# Mutating a helical minibinder against holo-[acyl-carrier-protein] synthase

The surface covered by the binder is mostly β-sheet. It belongs to holo-[acyl-carrier-protein] synthase from Pleomorphochaeta sp. and presents isoleucine and valine side chains, exposed backbone and a polar rim. The binder is a 66-residue miniprotein with three helices. All structures and all verdicts on binding come from computation, not measurement.

Target sequence: MNKIGVDIVNIERISKLNDYAIKRLFNKVEVDKANSITNEKSRVEFLAGRFAAKEALAKALGVGFTKLIPSEIVITNLDSGQPEIKIEGKTLDAYPNLEMQVSISHDYPCAVAVVLVEDLNGKS

Starting binder sequence: QSEKDKEIAEALDELAEELLGGDERAKKRLKEQIEKAIEQLDEKERKVFLKILKKLVEQLKKRRKQ

A model of the two together, with the target as the first chain:
Amino acid sequence: MNKIGVDIVNIERISKLNDYAIKRLFNKVEVDKANSITNEKSRVEFLAGRFAAKEALAKALGVGFTKLIPSEIVITNLDSGQPEIKIEGKTLDAYPNLEMQVSISHDYPCAVAVVLVEDLNGKS
Amino acid sequence: QSEKDKEIAEALDELAEELLGGDERAKKRLKEQIEKAIEQLDEKERKVFLKILKKLVEQLKKRRKQ
């Protein structure tokens, strides 16, 4: 476990994804939120930030997406606008005791996420 | 290039302090990941990355004050 992960995503990579890739990479909550964003550029930036957060989590854990299911990693926003990251399903079964913090920002053509992880179980 | 790299390093140091405080081992891991990421960026992307690092620092400072 690295405790910290950072990832940089080119936003145009997300604009090229088809519907099957979107459903595989994003949770339904994230897809529904993206669909509510009418400006296409803003919608792609939103998804790029979420994707960067998922990759940053994988780096923080020191694993790849063979161990994490990307659609089971869910980023939402608190009322303050602060992003929050959670896991569900089989990914939660594999990592049941994680405390996670996420920060996301973008400026075209890049999105960046940083994830802090603590395993409350004490495993590394 | 060298001047931009210095600016990135300064922003990274500030980001590491905001996120990790006195956890020097985690700060080292963050710096290593960012150094690898920079190697994949062209000059235009490095400029954008610096802007994003500064935005992240400002977000974290606001979070602490809320």

At the start, binder helix 2 lies along the target's first strand, over Ile4, Val6 and Ile8. Helix 3 follows the target from Ser103 to Asp107 and reaches Cys110 and Val112, while helix 1 touches Val114. Every mutation is in the binder, and each trial builds on, and is compared with, the best design so far.

## Helices 1 and 2 over the sheet

Trial 1 combines Leu15→Phe and Ile34→Trp, and predicted binding is weaker. Phe15 reaches target Val114, which leucine only grazed, and Trp34 extends a contact with target Val6 to Ile8, Val112 and Val114. However, binder Leu19 leaves Val114, and binder Asp23 and Arg29 lose their polar bonds to the target's N-terminus. The rings may gain their contacts by displacing neighbors. The starting design is kept.

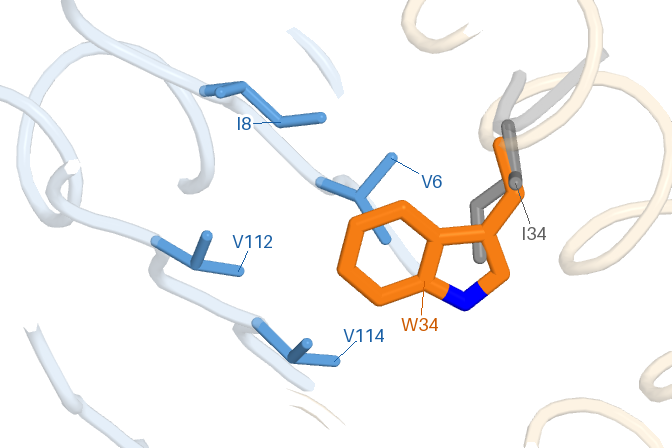
Ile34→Trp beside target Val6, Ile8, Val112 and Val114, with the old side chain gray, the new one orange and target residues blue. Throughout, dashed lines are the polar contacts of just the one model drawn; some don't hold up in repeat predictions, and the text doesn't count them.

With Arg29→Glu and Glu32→Ala, trial 2 is expected to enhance affinity. Arg29 hydrogen-bonded to target Asn2, whereas Glu29 rests against target Ile4, presumably through its methylene groups. Position 32 makes no lasting contact in either form, and the salt bridge from binder Asp23 to target Lys3 disappears. The contacts do not readily explain the gain. Both mutations are carried forward.

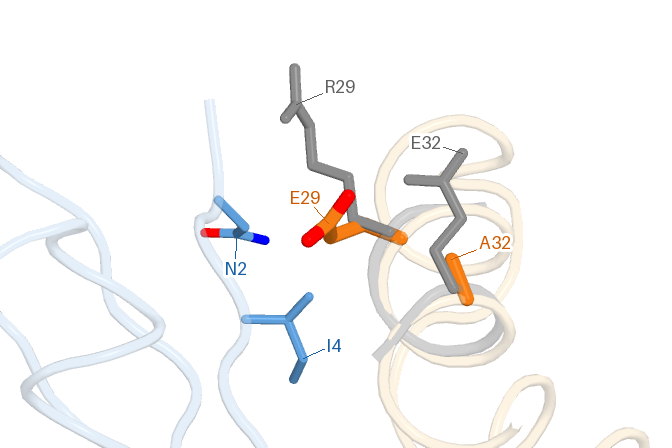
Arg29→Glu and Glu32→Ala, shown with target Asn2 and Ile4.

## Helix 3 along the polar rim

Trial 3, Lys55→Ser with Arg63→Tyr, is less likely to bind, by the model. Lys55 bonded to the backbone of target His106 and paired with Asp107, but the short serine bonds only to Ser105. Tyr63 trades arginine's hydrogen bonds to target Val102 and Ser103 for backbone bonds at Gly81 and Gln82. Binder Lys51 takes over the Asp107 salt bridge, while binder Glu45 loses target Asn10 and Cys110. The new polar bonds apparently do not make up for the old.

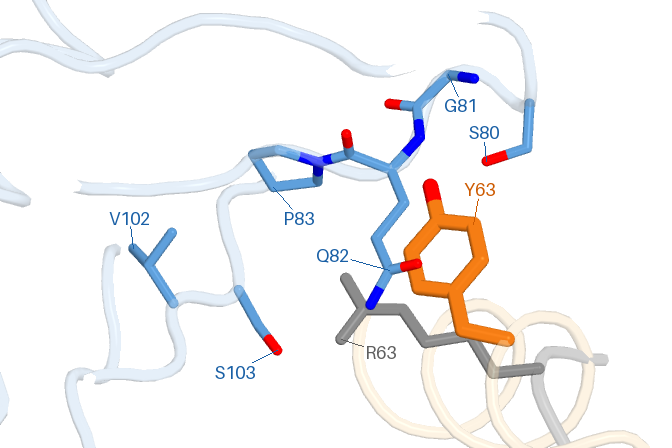
Arg63→Tyr amid target Gly81, Gln82, Pro83, Val102 and Ser103.

In trial 4, Lys55→Arg and Leu60→Phe weaken predicted binding. Arg55 retains lysine's interactions and adds a hydrogen bond to target Ser105, and Phe60 settles on target Ser103, which leucine hardly reached. Binder Leu20 and Lys51 also gain contacts, but binder Leu19, Glu29 and Val48 lose target Val114, Ile4 and Pro109, respectively. As in trial 1, added bulk may disturb the fit elsewhere.

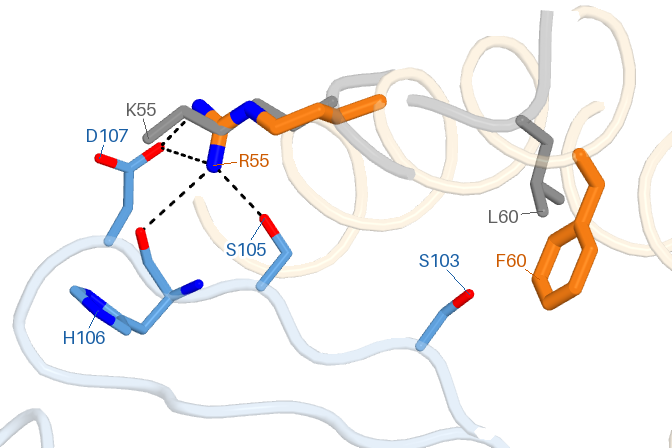
Lys55→Arg and Leu60→Phe with target Ser103, Ser105, His106 and Asp107.

Trial 5 pairs Phe49→Ile with Lys55→Phe and is expected to reduce affinity. Ile49 still meets target Ile8 but exchanges Val112 for Cys110. Phe55 lies against target Ser105, with no means of hydrogen bonding to His106 or pairing with Asp107. Binder Gln59 and Arg63 also lose hydrogen bonds, suggesting a looser hold along the strand. The trial 2 design remains the best so far.

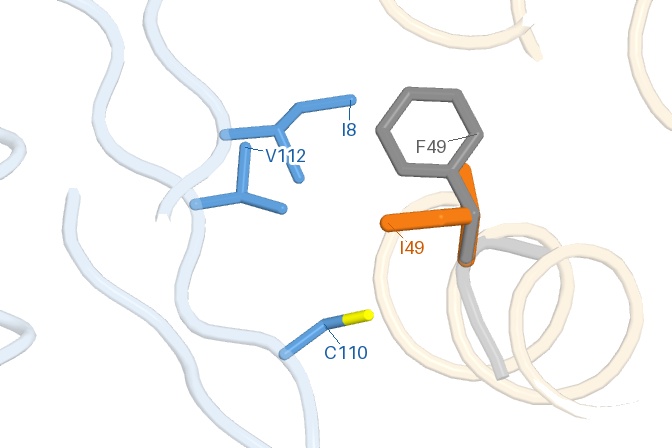
Phe49→Ile near target Ile8, Cys110 and Val112.

## The target's N-terminus

Trial 6 introduces Ala26→Leu and Lys62→Ala, and predicted binding is stronger. Ala26 only brushed target Asn2 and Ile4. Leucine lies against both and against Lys3, and binder Leu20 now meets Ile4 too. Position 62 has no persistent contact before or after. Better burial of the hydrophobic Ile4 is the likelier explanation, although the two mutations are not separated. This becomes the best design so far.

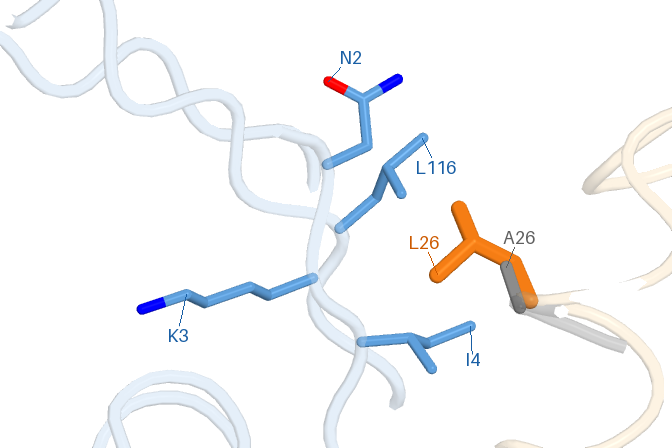
Ala26→Leu with target Asn2, Lys3, Ile4 and Leu116.

## The central strands and the Pro109 turn

Val48→Met and Gln59→Asn make trial 7 much less likely to bind, by the model. Val48 nestled against target Asp107, Pro109 and Cys110, whereas the longer methionine retains only Asp107. Asn59, a methylene shorter than glutamine, loses the hydrogen bond to the backbone of target Ile104. Binder Leu41 also leaves target Ile8, and binder Arg63 loses its bond to Ser103. Side-chain length may matter at both mutated sites.

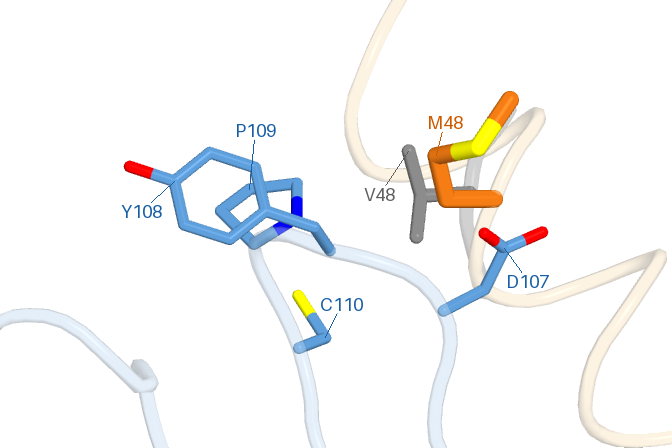
Val48→Met at the target turn from Asp107 to Cys110.

Trial 8 tests Gln33→Thr with Lys55→His, and predicted binding is far weaker. The Gln33 amide bonded to the backbone of target Ile4 and Val6, much as a neighboring strand would. Threonine, probably too short for this, merely touches Val6. His55 loses the bond to target His106 and scarcely reaches Ser105. Binder Leu30 and Leu41 also come away from the first strand.

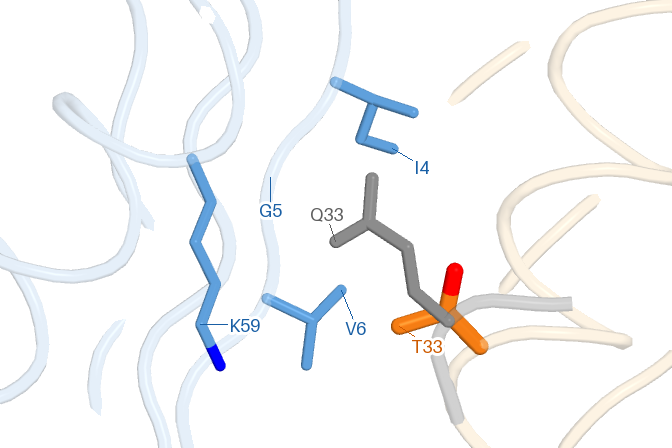
Gln33→Thr beside target Ile4, Gly5, Val6 and Lys59.

For trial 9, Phe49→Tyr and Lys55→Arg are expected to reduce affinity sharply. The contacts do not show why. Tyr49 meets target Ile8 and Val112 just as phenylalanine did. Arg55 keeps the bond to target His106 and adds one to Ser105, along with an Asp107 salt bridge that lysine does not form in the trial 6 design. One possible cost is placing tyrosine's hydroxyl in a nonpolar patch.

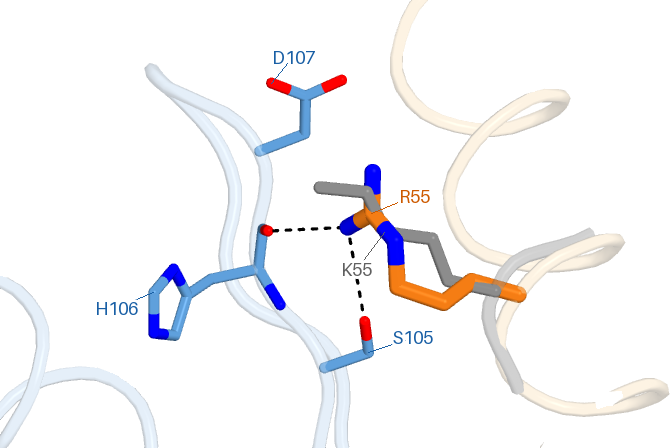
Lys55→Arg with target Ser105, His106 and Asp107.

Trial 10 combines Arg25→Ile and Gln59→Arg, giving much weaker predicted binding. Arg25 lay against target Met1 and bonded to the Asn2 backbone, and isoleucine does neither. Arg59 preserves the bond to target Ile104, but binder Leu56 loses that residue and binder Arg63 loses its bonds to Val102 and Ser103. Adjacent arginines may crowd or repel each other.

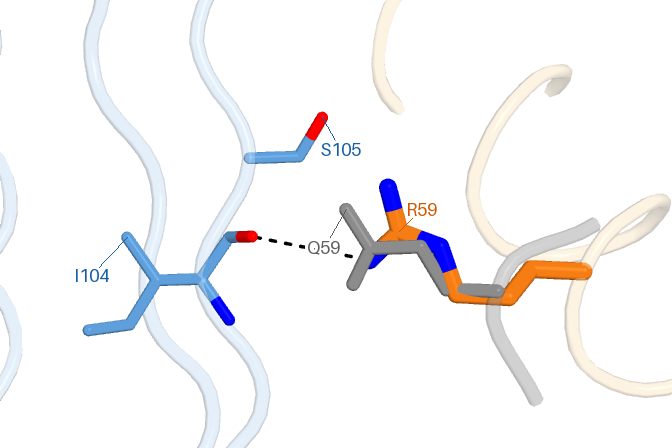
Gln59→Arg next to target Ile104 and Ser105.

With Val48→Leu and Lys55→Leu, trial 11 is far less likely to bind, by the model. Leu48 keeps target Pro109 and Cys110 but loses Asp107, which binder Lys51 now touches. Leu55 has no side-chain donor for the target His106 backbone and only skims Ser105. Binder Leu41 and Leu56 lose contacts as well. Leucine seems poorly matched to this polar rim.

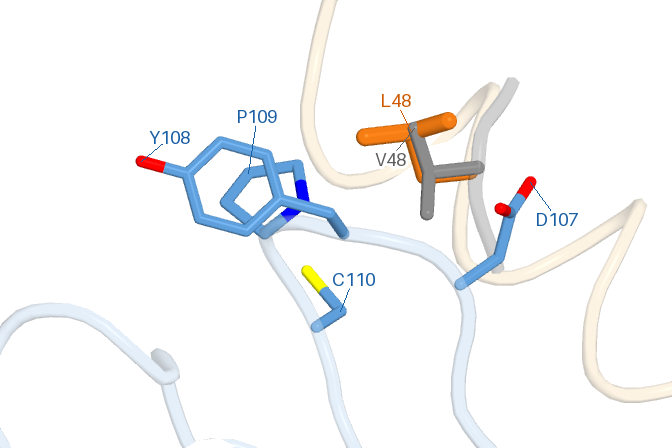
Val48→Leu with target Asp107, Tyr108, Pro109 and Cys110.

In trial 12, Phe49→Tyr and Leu60→Asn greatly weaken predicted binding. Tyr49 again preserves the contacts with target Ile8 and Val112, and Asn60 gains a hydrogen bond to target Ser103. Tyrosine is common to this trial and trial 9, which casts suspicion on its hydroxyl, though replacing leucine with asparagine could also destabilize the helix.

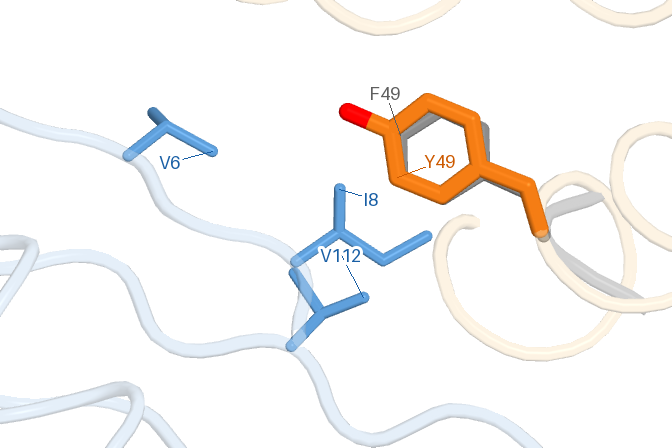
Phe49→Tyr near target Val6, Ile8 and Val112.

Trial 13, Val48→Phe with Leu60→Ser, is expected to lower affinity substantially. Phe48 touches target Pro109 but loses Asp107 and Cys110, and Ser60 gives up leucine's marginal contact with target Ser103. Methionine, leucine and phenylalanine each cover less of the turn than valine does, suggesting that it suits a compact side chain.

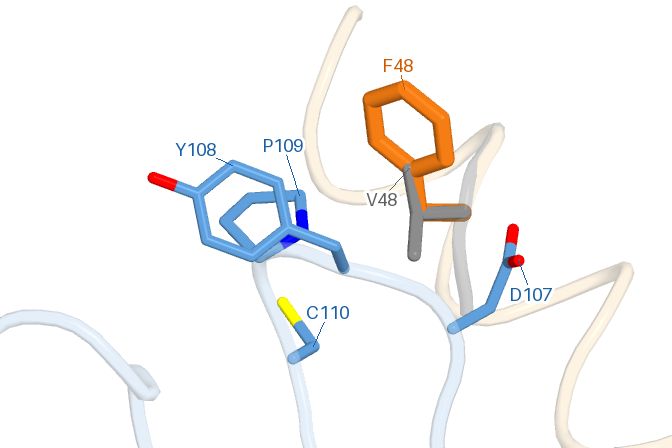
Val48→Phe beside target Asp107, Tyr108, Pro109 and Cys110.

Gln33→Phe and Leu56→Phe leave trial 14 with far weaker predicted binding. Phe33 touches target Val6 and Lys59 but cannot reproduce glutamine's backbone bonds. Phe56 keeps leucine's contacts from target Ser103 to Ser105 and adds Val112 and Val114. Meanwhile, binder Glu29 and Leu30 lose the first strand, and binder Gln59 loses its bond to Ile104. The extra nonpolar contact apparently cannot replace the backbone bonds.

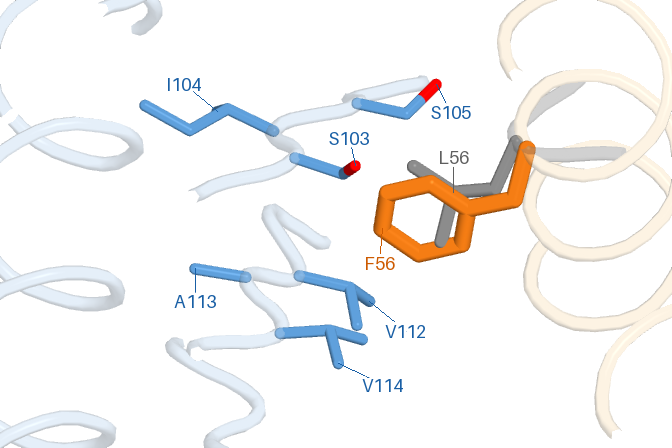
Leu56→Phe over target Ser103 to Ser105 and Val112 to Val114.

Trial 15 introduces Glu29→Asp and Phe49→Asp and is much less likely to bind, by the model. The shorter Asp29 hardly reaches target Ile4. Asp49 abandons target Ile8 and Val112 and brings a negative charge close to target Asp107, where repulsion is plausible. Binder Val48, Leu60 and Arg63 find new contacts, but binder Leu19 and Leu26 lose Val114 and Ile4, and Val48 leaves Asp107. The trial 6 design is still the best so far.

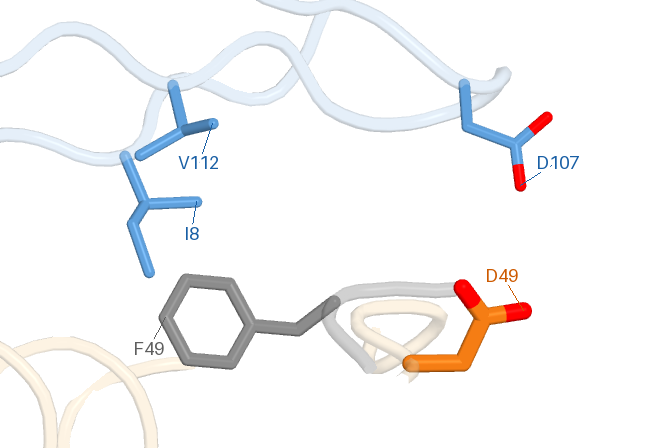
Phe49→Asp with target Ile8, Asp107 and Val112.

## The nonpolar face of the sheet and its margins

Trial 16 makes Lys4→Thr and Ala37→Ile, and predicted binding is stronger. Binder position 4 has no lasting target contact with either side chain. Ala37 touched only target Ile8, whereas isoleucine spans Val6, Asp7 and Ile8. Binder Phe49 cedes its Ile8 contact, and binder Lys51 meets target Asp107. Fuller coverage of the first strand probably explains the gain, though a contribution from Thr4 cannot be excluded. Both mutations are carried forward.

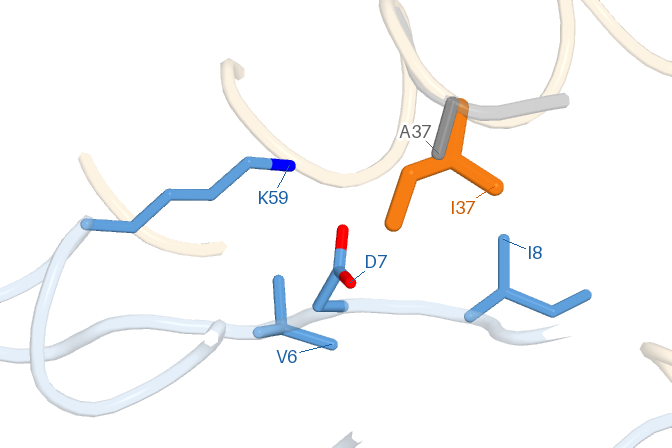
Ala37→Ile with target Val6, Asp7, Ile8 and Lys59.

In trial 17, Arg25→Tyr and Leu56→Gln are expected to reduce affinity markedly. Like isoleucine before it, Tyr25 loses target Met1 and Asn2. Gln56 keeps target Ser105 and bonds to the backbone of Ser103 and Val112, and binder Gln59 gains bonds to both serines. However, binder Lys51 loses target Asp107, as does Lys55, whose salt bridge is present in the trial 16 design. The new bonds may not repay the cost of burying an amide.

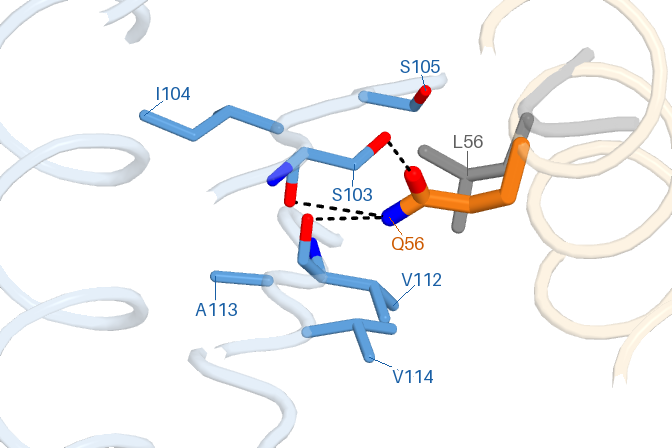
Leu56→Gln amid target Ser103 to Ser105 and Val112 to Val114.

Trial 18 pairs Leu19→Met with Lys51→Arg, and predicted binding is essentially unchanged. Met19 touches target Val114 as leucine did, and Arg51 adds a salt bridge to its contact with target Asp107. Both mutations conserve the side chain's character, and an exposed ion pair may be worth little. Neither is retained.

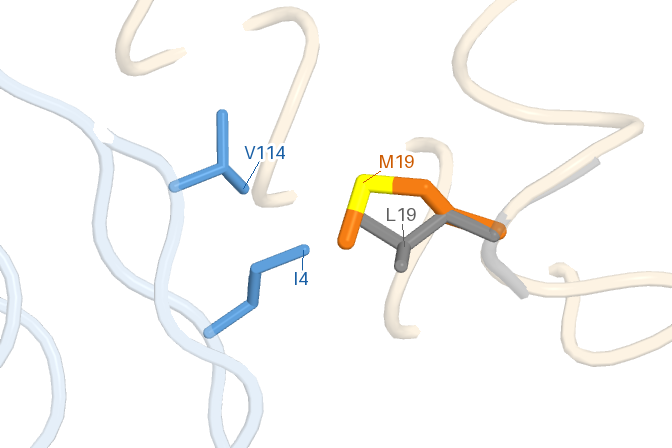
Leu19→Met near target Ile4 and Val114.

## The complete interface

The best design overall comes from trial 16 and carries Lys4→Thr, Ala26→Leu, Arg29→Glu, Glu32→Ala, Ala37→Ile and Lys62→Ala. Its predicted binding is far stronger than that of the starting design, and its interface is modelled with confidence.

Final binder sequence: QSETDKEIAEALDELAEELLGGDERLKKELKAQIEKIIEQLDEKERKVFLKILKKLVEQLKARRKQ

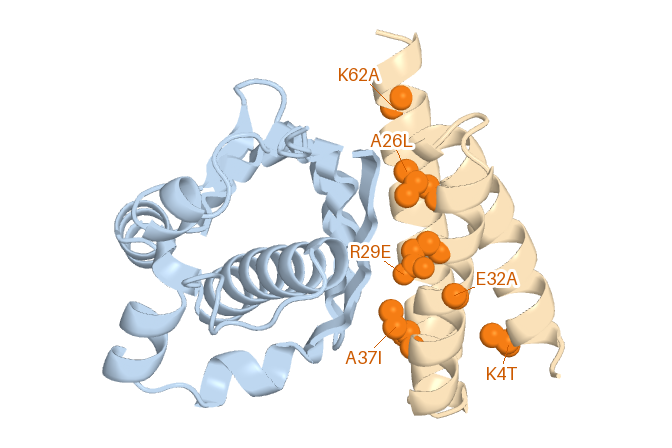
The final complex, with the target pale blue, the binder pale orange and side chains that differ from the start as orange spheres.

Because every trial changes two residues, preferences at single positions are inferences. The predictions favor covering target Ile4, Val6 and Ile8 with medium-sized aliphatic side chains: binder Leu26 and Ile37, alongside Leu20, Leu30, Ile34 and Leu41. They favor a compact Val48 at the target's Pro109 turn, Phe49 and Ile52 over Val112, Leu56 over Ser103 to Ser105, and leucine or methionine at binder position 19 against Val114.

The exposed target backbone appears to need polar side chains of the right reach: binder Arg25 for Asn2, Gln33 for Ile4 and Val6, Gln59 for Ile104, and Lys55 for His106 and the neighboring Asp107 carboxylate. The predictions disfavor removing these groups, enlarging binder position 48, putting polar or acidic groups at position 49, and adding aromatic rings whose new contacts come at their neighbors' expense.